Side-chain replacements in a nanobody against a receiver domain protein

The target was the cyclic-phosphate processing receiver domain-containing protein from Planctomycetota.

Target sequence: MTSTIVILDDELDRLEAMNAVLSEELSQYKIAMFKNAPDIIAWLQDSISSAALISLDHDLFPQSEAEPDPGTGRDVADFIATQSPVCHVIIHTTNSIAAPGMEMVLNDAGWTNSRVMPFNDLEWVTTWWIREVIDHLK

Starting nanobody, numbered sequentially along the chain: QVQLVESGGALVQPGGSLRLSCAASGFTLGLFVTRWYRQAPGKEREWVAGMSYGGRYISYEDSVKGRFTISRDDARNTVYLQMNSLKPEDTAVYYCNVIRGKQYWGQGTQVTVSS

Predicted complex (target, then binder):
Amino acid sequence: MTSTIVILDDELDRLEAMNAVLSEELSQYKIAMFKNAPDIIAWLQDSISSAALISLDHDLFPQSEAEPDPGTGRDVADFIATQSPVCHVIIHTTNSIAAPGMEMVLNDAGWTNSRVMPFNDLEWVTTWWIREVIDHLK
Amino acid sequence: QVQLVESGGALVQPGGSLRLSCAASGFTLGLFVTRWYRQAPGKEREWVAGMSYGGRYISYEDSVKGRFTISRDDARNTVYLQMNSLKPEDTAVYYCNVIRGKQYWGQGTQVTVSS
């Protein structure tokens, strides 16, 4: 069974760093990357049973003024909570106000979760984040 | 005291329809995540459908998509599962599940689909 690592983040540098480290260290997994809440929710509607791990940012911004509201990582957590738990959820946001709410919703729904705090460069991806992914893969 | 009471389970023919109800007392349903589960004899309990607080997000297990609909009546503090195009494999005890700091379960209602 092929399992997928699912990522929500709108920062291209982060996504590139995540793809690089996952391709090197976890090449047996598919990677699905999304920049807005509606797109990841649509994918999860059909495919959540194949998710090996979900990693969520909170704050998302439209890629242009013409794009619709991207929603937030909290929207994704609210959606996930409607379903039976299938994998661990990493919350990788600097938003210290939003992260506790995401943790609470997931905890109440029985979804295991943990937090990885980004910092200014991308070192957190190849150090803290990748270790958390490896430690919690189903 | 928090209570969930399922009702509406019955014996129906294949292709038939049935509406299950889950009435809640002791709390306001619409403030919490509500899920339906089912358990067939000899099988593990499986998730069927879910609704987020406020009803913003609704999700269904693949085998019931297009046939089952979850809804809520806030005035009656009741969540429903409308089941259409019923099949023998839908035979199970159906459970209401609410997440309110912990998970609460009703006692279940039996649905049997048989000719």
């Amino acid at each position: 069974m092929t399992s997928t690592i699912v990522i929500l983040d709108d920062e291209l540098d982060r996504l590139e760093a995540m793809n690089a480290v996952l391709s090197e260290e976890l090449s047996q997994y598919k990677i699905a990357m999304f920049k807005n809440a509606p797109d990841i929710i649509a994918w999860l509607q059909d495919s959540i049973s194949s998710a090996a791990l979900i990693s969520l940012d909170h704050d998302l911004f439209p890629q242009s003024e013409a794009e619709p509201d991207p929603g937030t990582g909290r929207d994704v957590a609210d959606f996930i909570a409607t379903q039976s738990p299938v994998c661990h959820v990493i919350i990788h946001t600097t938003n210290s106000i939003a992260a506790p709410g995401m943790e609470m919703v997931l905890n109440d729904a029985g979804w295991t979760n943990s937090r990885v705090m980004p910092f200014n460069d991308l070192e957190w991806v190849t150090t803290w984040w990748i270790r958390e992914v490896i430690d919690h893969l189903k | 005291q928090v209570q969930l009471v399922e009702s509406g389970g019955a014996l129906v023919q294949p292709g038939g329809s049935l509406r299950l109800s889950c009435a809640a007392s002791g709390f306001t349903l619409g403030l919490f995540v509500t899920r339906w589960y089912r358990q067939a004899p000899g099988k593990e309990r499986e998730w069927v459908a879910g609704m987020s607080y406020g009803g913003r997000y609704i999700s269904y297990e693949d085998s019931v998509k297009g046939r089952f609909t979850i809804s809520r009546d806030d005035a009656r503090n009741t969540v429903y599962l409308q089941m259409n195009s019923l099949k023998p494999e839908d035979t199970a005890v159906y459970y209401c599940n609410v997440i309110r700091g912990k998970q609460y379960w009703g006692q279940g209602t039996q649905v049997t689909v048989s000719s």

All structures and binding effects described here were predicted by computation rather than measured.

Mutant 1. In the binder's CDR2, the replacements were tyrosine 53 to lysine and tyrosine 57 to phenylalanine. Tyr53 had hydrogen-bonded to target Arg74, while Tyr57 lay against target Ile41, Asp75, Asp78 and Phe79 and hydrogen-bonded to Asp75. Judged against the starting design, the first reference, the predicted hold was firmer, and this mutant became the reference. Phe57 kept the packing, suggesting that the ring mattered more than its hydroxyl. Yet both hydrogen bonds were lost and Lys53 put a positive charge near target Arg74, so the contacts did not explain the gain.

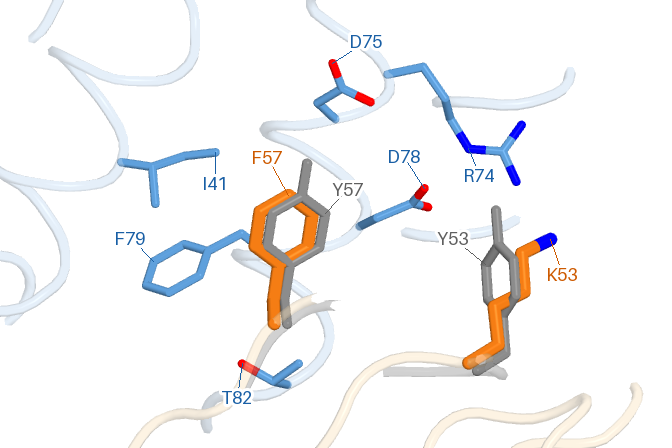
Tyrosine 53 to lysine and tyrosine 57 to phenylalanine, old side chains gray and new orange, with target Arg74, Asp75 and Phe79 in blue. Each close-up shows one of several predicted models, with close polar atoms joined by dashes; the text counts only contacts that most of the models share.

Mutant 2. Binder serine 59 was changed to asparagine and glycine 101 to leucine. Ser59, in CDR2, had rested against target Phe79 and Gln83 and hydrogen-bonded to Thr82; Gly101, in CDR3, grazed target Asp108. The pair was a large setback for predicted binding. No reliable complex emerged, perhaps because one site or both lacked room for a larger residue.

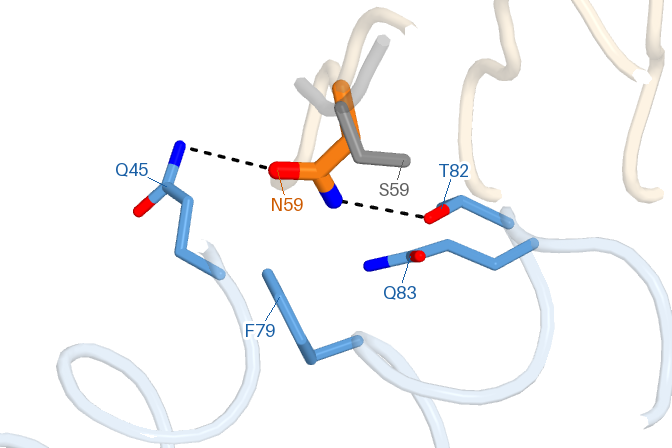
Serine 59 to asparagine, with target Phe79, Thr82 and Gln83.

Mutant 3. CDR3 received isoleucine 99 to valine and lysine 102 to arginine. Ile99 had leaned on target Asp108 and Ala109, whereas Lys102 had no consistent partner. Predicted affinity was essentially unaltered, and the reference stood. Val99 kept the same neighbors and Arg102 only brushed target Asp108, suggesting that these conservative replacements preserved the fit.

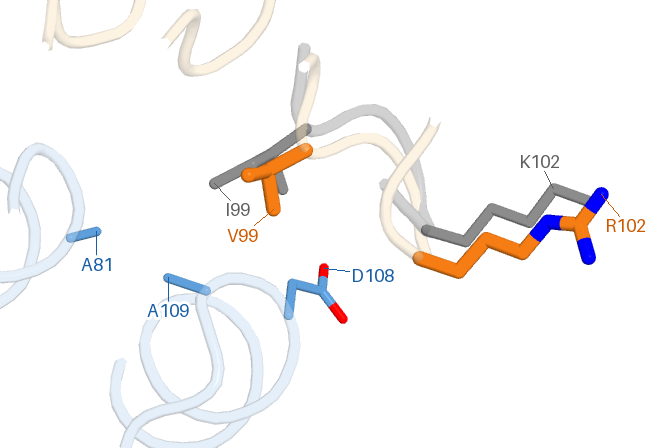
Isoleucine 99 to valine and lysine 102 to arginine, with target Asp108 and Ala109.

Mutant 4. Arginine 35 to leucine in CDR1 accompanied glycine 50 to tyrosine in CDR2. Arg35 had lain against target Thr82 and hydrogen-bonded to the Ala109 backbone; Gly50 just reached the same threonine. The mutant was expected to bind far less avidly than the reference. Its placement was uncertain, but leucine's side chain cannot donate hydrogen bonds, and tyrosine may have crowded target Thr82.

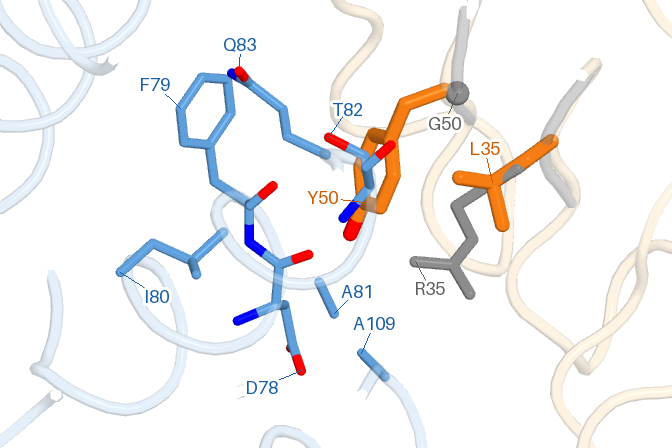
Arginine 35 to leucine and glycine 50 to tyrosine, overlaid on the reference pose, with target Thr82 and Ala109.

Mutant 5. In CDR2, glycine 50 was changed to proline and methionine 51 to leucine. Both original residues had lightly touched target Thr82. The modelled association was much weaker than in the reference. No dependable contacts could be assigned; proline, which restricts the backbone and lacks an amide hydrogen, may have distorted the strand.

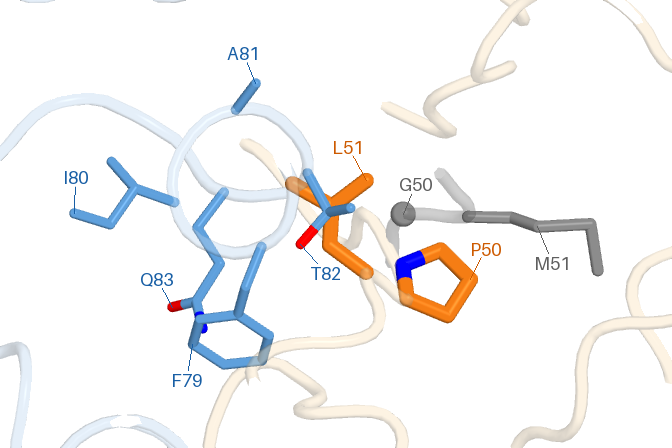
Glycine 50 to proline and methionine 51 to leucine, overlaid on the reference pose, with target Thr82.

Mutant 6. CDR2 received arginine 56 to histidine and serine 59 to phenylalanine. Arg56 had formed a salt bridge with target Asp75, and Ser59 a hydrogen bond with target Thr82. The pair severely impaired computed binding and left the pose unresolved. Histidine, shorter and mostly uncharged, probably suited the aspartate poorly, while phenylalanine exchanged a small hydrogen-bonding group for bulk.

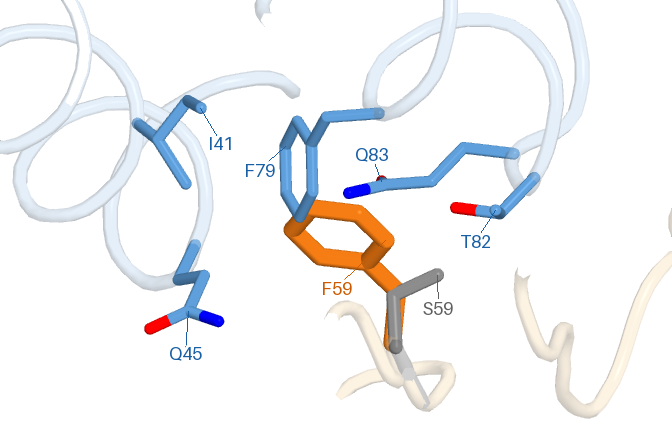
Serine 59 to phenylalanine, overlaid on the reference pose, with target Phe79, Thr82 and Gln83.

Mutant 7. The replacements were methionine 51 to tryptophan and isoleucine 58 to valine, both in CDR2. Met51 had skimmed target Thr82, and Ile58 target Gln45 and Phe79. Against the reference, the predicted hold was looser. The complex was poorly defined, and such marginal contacts offered little explanation, although tryptophan might have disturbed the nanobody's own packing.

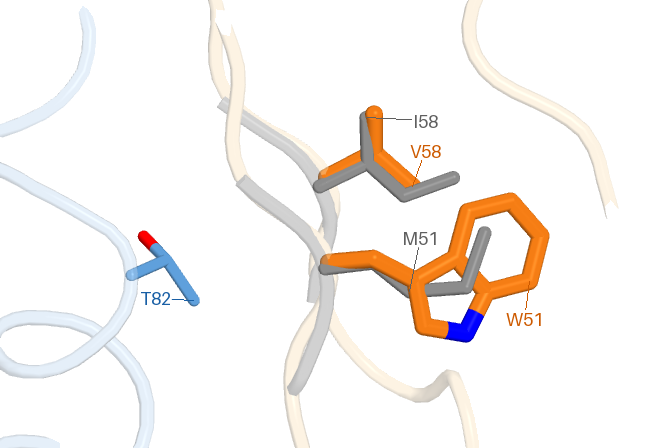
Methionine 51 to tryptophan and isoleucine 58 to valine, with target Thr82.

Mutant 8. Binder lysine 53 was changed to tryptophan and phenylalanine 57 to leucine. Lys53 had sat near target Arg74, while Phe57 covered target Ile41, Asp75, Asp78 and Phe79. This was a major setback for predicted binding, with no trustworthy pose. Any relief of charge repulsion was presumably outweighed by tryptophan's bulk or the loss of the flat ring at 57.

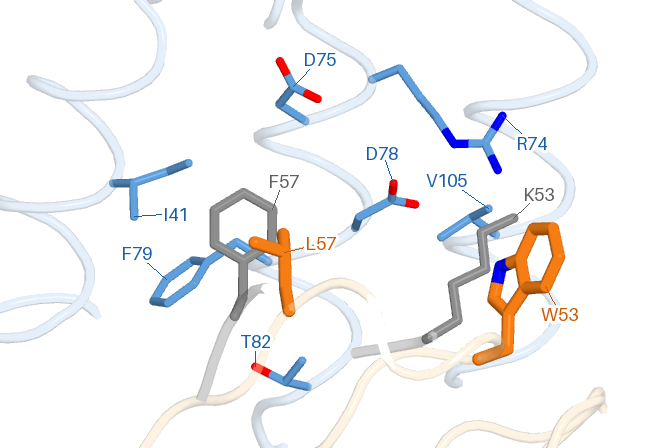
Lysine 53 to tryptophan and phenylalanine 57 to leucine, with target Ile41, Arg74 and Phe79.

Mutant 9. CDR1 received valine 33 to methionine and arginine 35 to tyrosine. Val33 had rested on target Ala81, and Arg35 had engaged target Thr82 and the Ala109 backbone. Predicted affinity was heavily compromised. The binder could not be placed reliably; methionine may have been too long, or tyrosine too rigid to reproduce arginine's hydrogen bonding.

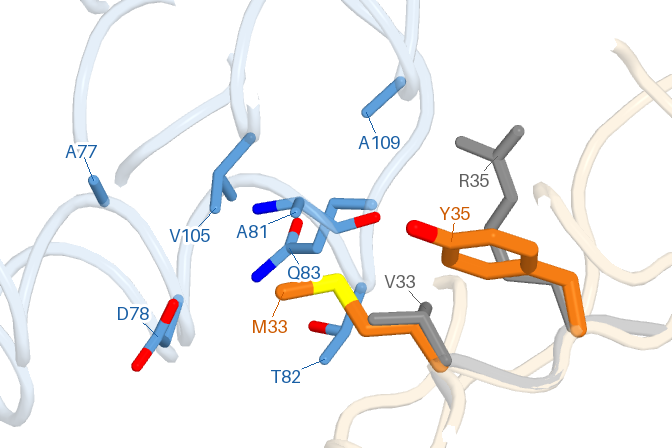
Valine 33 to methionine and arginine 35 to tyrosine, overlaid on the reference pose, with target Ala81, Thr82 and Ala109.

Mutant 10. Binder arginine 35 was changed to valine and phenylalanine 57 to tryptophan. Arg35 had met target Thr82 and Ala109, and Phe57 the target patch around Ile41 and Phe79. The mutant was expected to bind much less avidly than the reference. Its geometry remained uncertain, but valine offered no side-chain hydrogen bond, and tryptophan may have overfilled the patch.

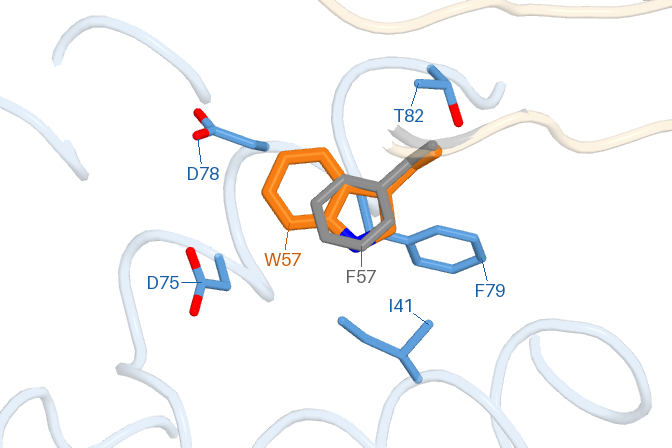
Phenylalanine 57 to tryptophan, overlaid on the reference pose, with target Ile41 and Phe79.

Mutant 11. The binder received phenylalanine 57 to tryptophan and glycine 101 to glutamine. Phe57 had covered that same patch, and Gly101 had grazed target Asp108. The computed association was far weaker than in the reference, and no convincing complex formed. This second loss with Trp57 was consistent with a size limit, though glutamine could equally have altered the CDR3 loop.

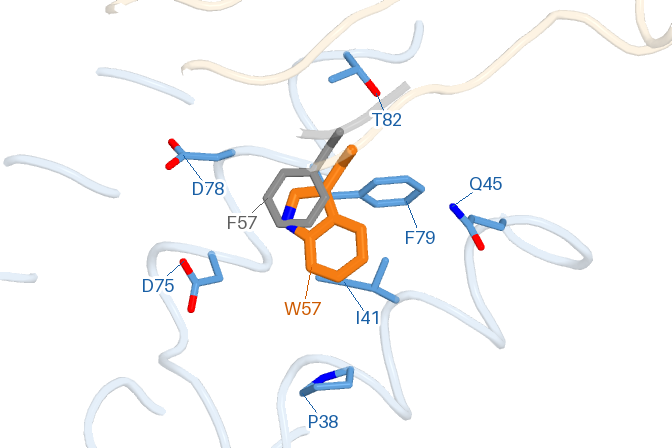
Phenylalanine 57 to tryptophan, with target Ile41, Asp75, Asp78 and Phe79.

Mutant 12. Glycine 50 to lysine in CDR2 accompanied glutamine 103 to tryptophan in CDR3. Gly50 had just reached target Thr82, while Gln103 skirted target Asp108, Ala109 and Gly110. The pair greatly impaired predicted binding, leaving the new contacts unknown. Tyrosine, proline and lysine at 50 had now all accompanied large losses, suggesting little space there, although none was tested alone.

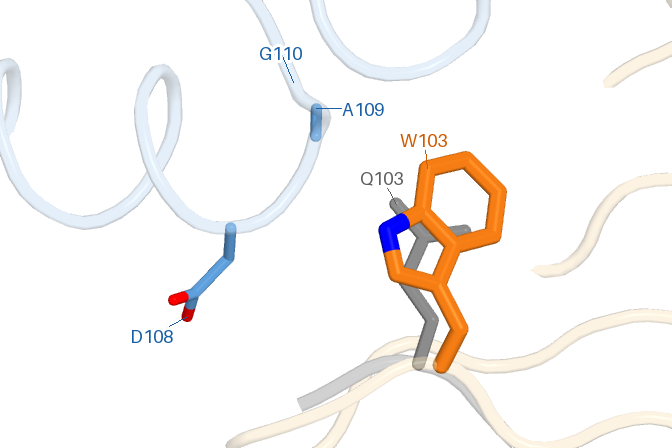
Glutamine 103 to tryptophan, overlaid on the reference pose, with target Asp108, Ala109 and Gly110.

Mutant 13. In CDR1, valine 33 was changed to isoleucine and arginine 35 to glycine. Val33 had contacted target Ala81, and Arg35 target Thr82 and Ala109. Compared with the reference, the modelled hold was far looser, with no settled orientation. Removing arginine's whole side chain seemed a likelier cause than adding one carbon at 33.

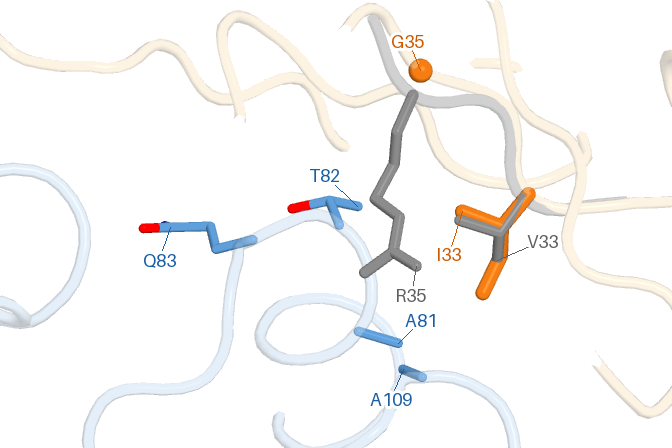
Valine 33 to isoleucine and arginine 35 to glycine, overlaid on the reference pose, with target Ala81, Thr82 and Ala109.

Mutant 14. The replacements were threonine 28 to serine in CDR1 and lysine 102 to arginine in CDR3. Neither original residue had made lasting contact with the target. The pair was an improvement for predicted binding, and this mutant became the reference. Neither new residue engaged the target consistently, so the contacts left the gain unexplained.

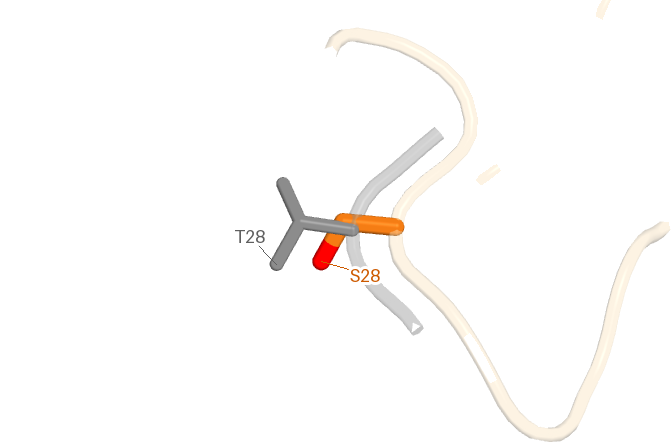
Threonine 28 to serine, with no target residue near enough to draw.

Mutant 15. CDR1 received leucine 31 to aspartate and phenylalanine 32 to alanine. Neither hydrophobic side chain had touched the target consistently. Predicted affinity was greatly improved, and this mutant became the reference. Asp31 and Ala32 also lacked stable partners, but binder Arg35 now lay against target Gln83, and binder Gln103 hydrogen-bonded to the target's Ala109 backbone. The benefit was probably indirect, perhaps through a shift in CDR1 that seated neighboring residues better.

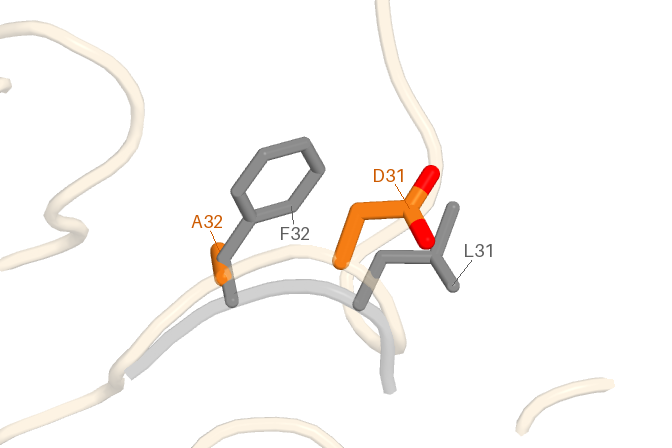
Leucine 31 to aspartate and phenylalanine 32 to alanine, with no target residue near enough to draw.

Mutant 16. In CDR2, phenylalanine 57 was changed to lysine and isoleucine 58 to valine. Phe57 had covered target Ile41, Asp75, Asp78 and Phe79, and Ile58 had brushed target Gln45. The mutant was expected to bind far less avidly than the reference, and no credible pose emerged. Despite its two aspartates, the patch seemed to prefer a phenyl ring to a positive charge, though Val58, also present in mutant 7, may have contributed.

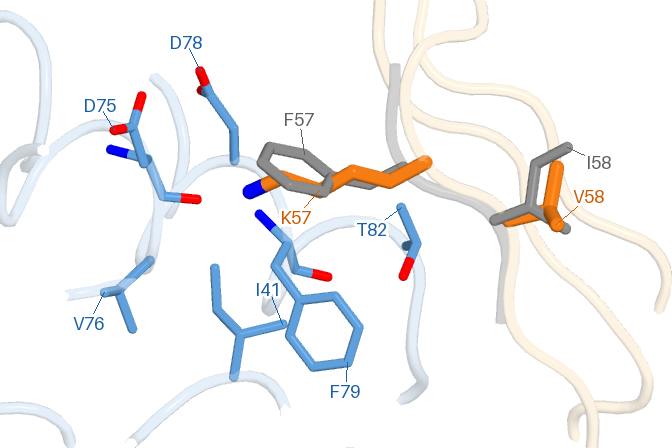
Phenylalanine 57 to lysine and isoleucine 58 to valine, overlaid on the reference pose, with target Asp75, Asp78 and Phe79.

Mutant 17. Serine 52 to valine in CDR2 accompanied glycine 101 to glutamine in CDR3. Ser52 had lightly touched target Asp78 and Thr82, and Gly101 target Asp108. The predicted association was much weaker than in the reference. The arrangement was uncertain; branched, nonpolar valine may have fitted poorly beside those polar residues, or CDR3 may have needed glycine's flexibility.

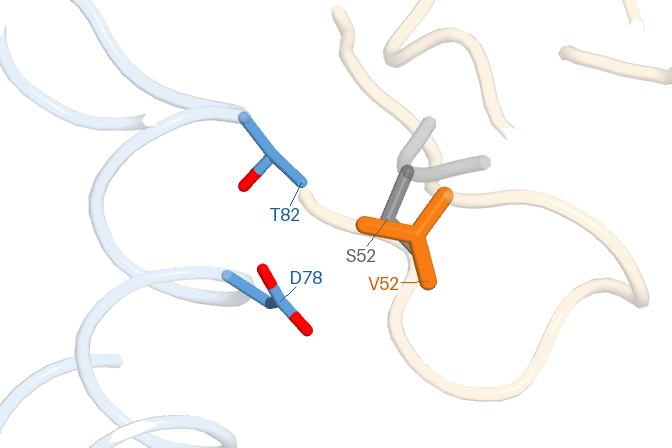
Serine 52 to valine, with target Asp78 and Thr82.

The best design was mutant 15, predicted to bind far better than the starting nanobody, in a confidently modelled complex. It carried Ser28, Asp31, Ala32, Lys53, Phe57 and Arg102.

Final sequence: QVQLVESGGALVQPGGSLRLSCAASGFSLGDAVTRWYRQAPGKEREWVAGMSKGGRFISYEDSVKGRFTISRDDARNTVYLQMNSLKPEDTAVYYCNVIRGRQYWGQGTQVTVSS

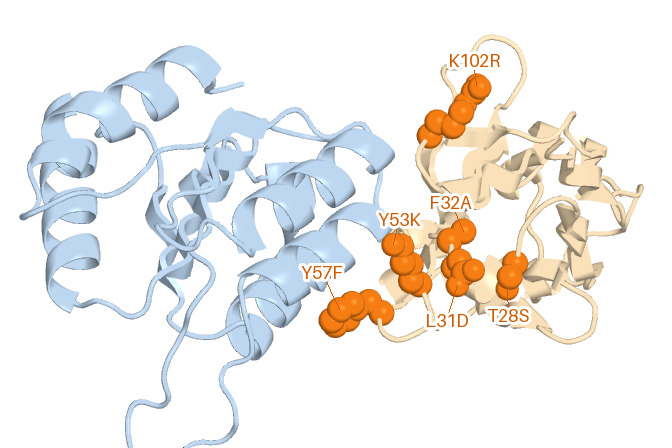
The whole final complex, target pale blue and binder pale orange, with side chains that differ from the start as orange spheres.

The predictions favored a binder that covered the target helix from Arg74 to Thr82 and hydrogen-bonded to nearby backbone. Binder Phe57 supplied a ring against target Ile41 and Phe79, and Arg35 a long hydrogen-bond donor for the target backbone at Ala81, Gln83 and Ala109. Small, polar Ser59 suited target Thr82, while positively charged Arg56 and Lys65 paired with target Asp75 and Asp46, respectively. Compact aliphatic residues served at 33 and 99, the latter apparently accepting isoleucine or valine. Framework aromatics Tyr37 and Trp47 added packing and hydrogen bonds along target Thr82 to Ser84, and binder Gln103 reached the target's Ala109 backbone.

The predictions disfavored mutants that replaced binder Arg35, Arg56 or Phe57, or enlarged Gly50, Ser52, Ser59 or Gly101, although paired replacements left each individual preference an inference. The largest predicted gain came from keeping the interface residues and exchanging two bulky hydrophobic CDR1 neighbors for aspartate and alanine.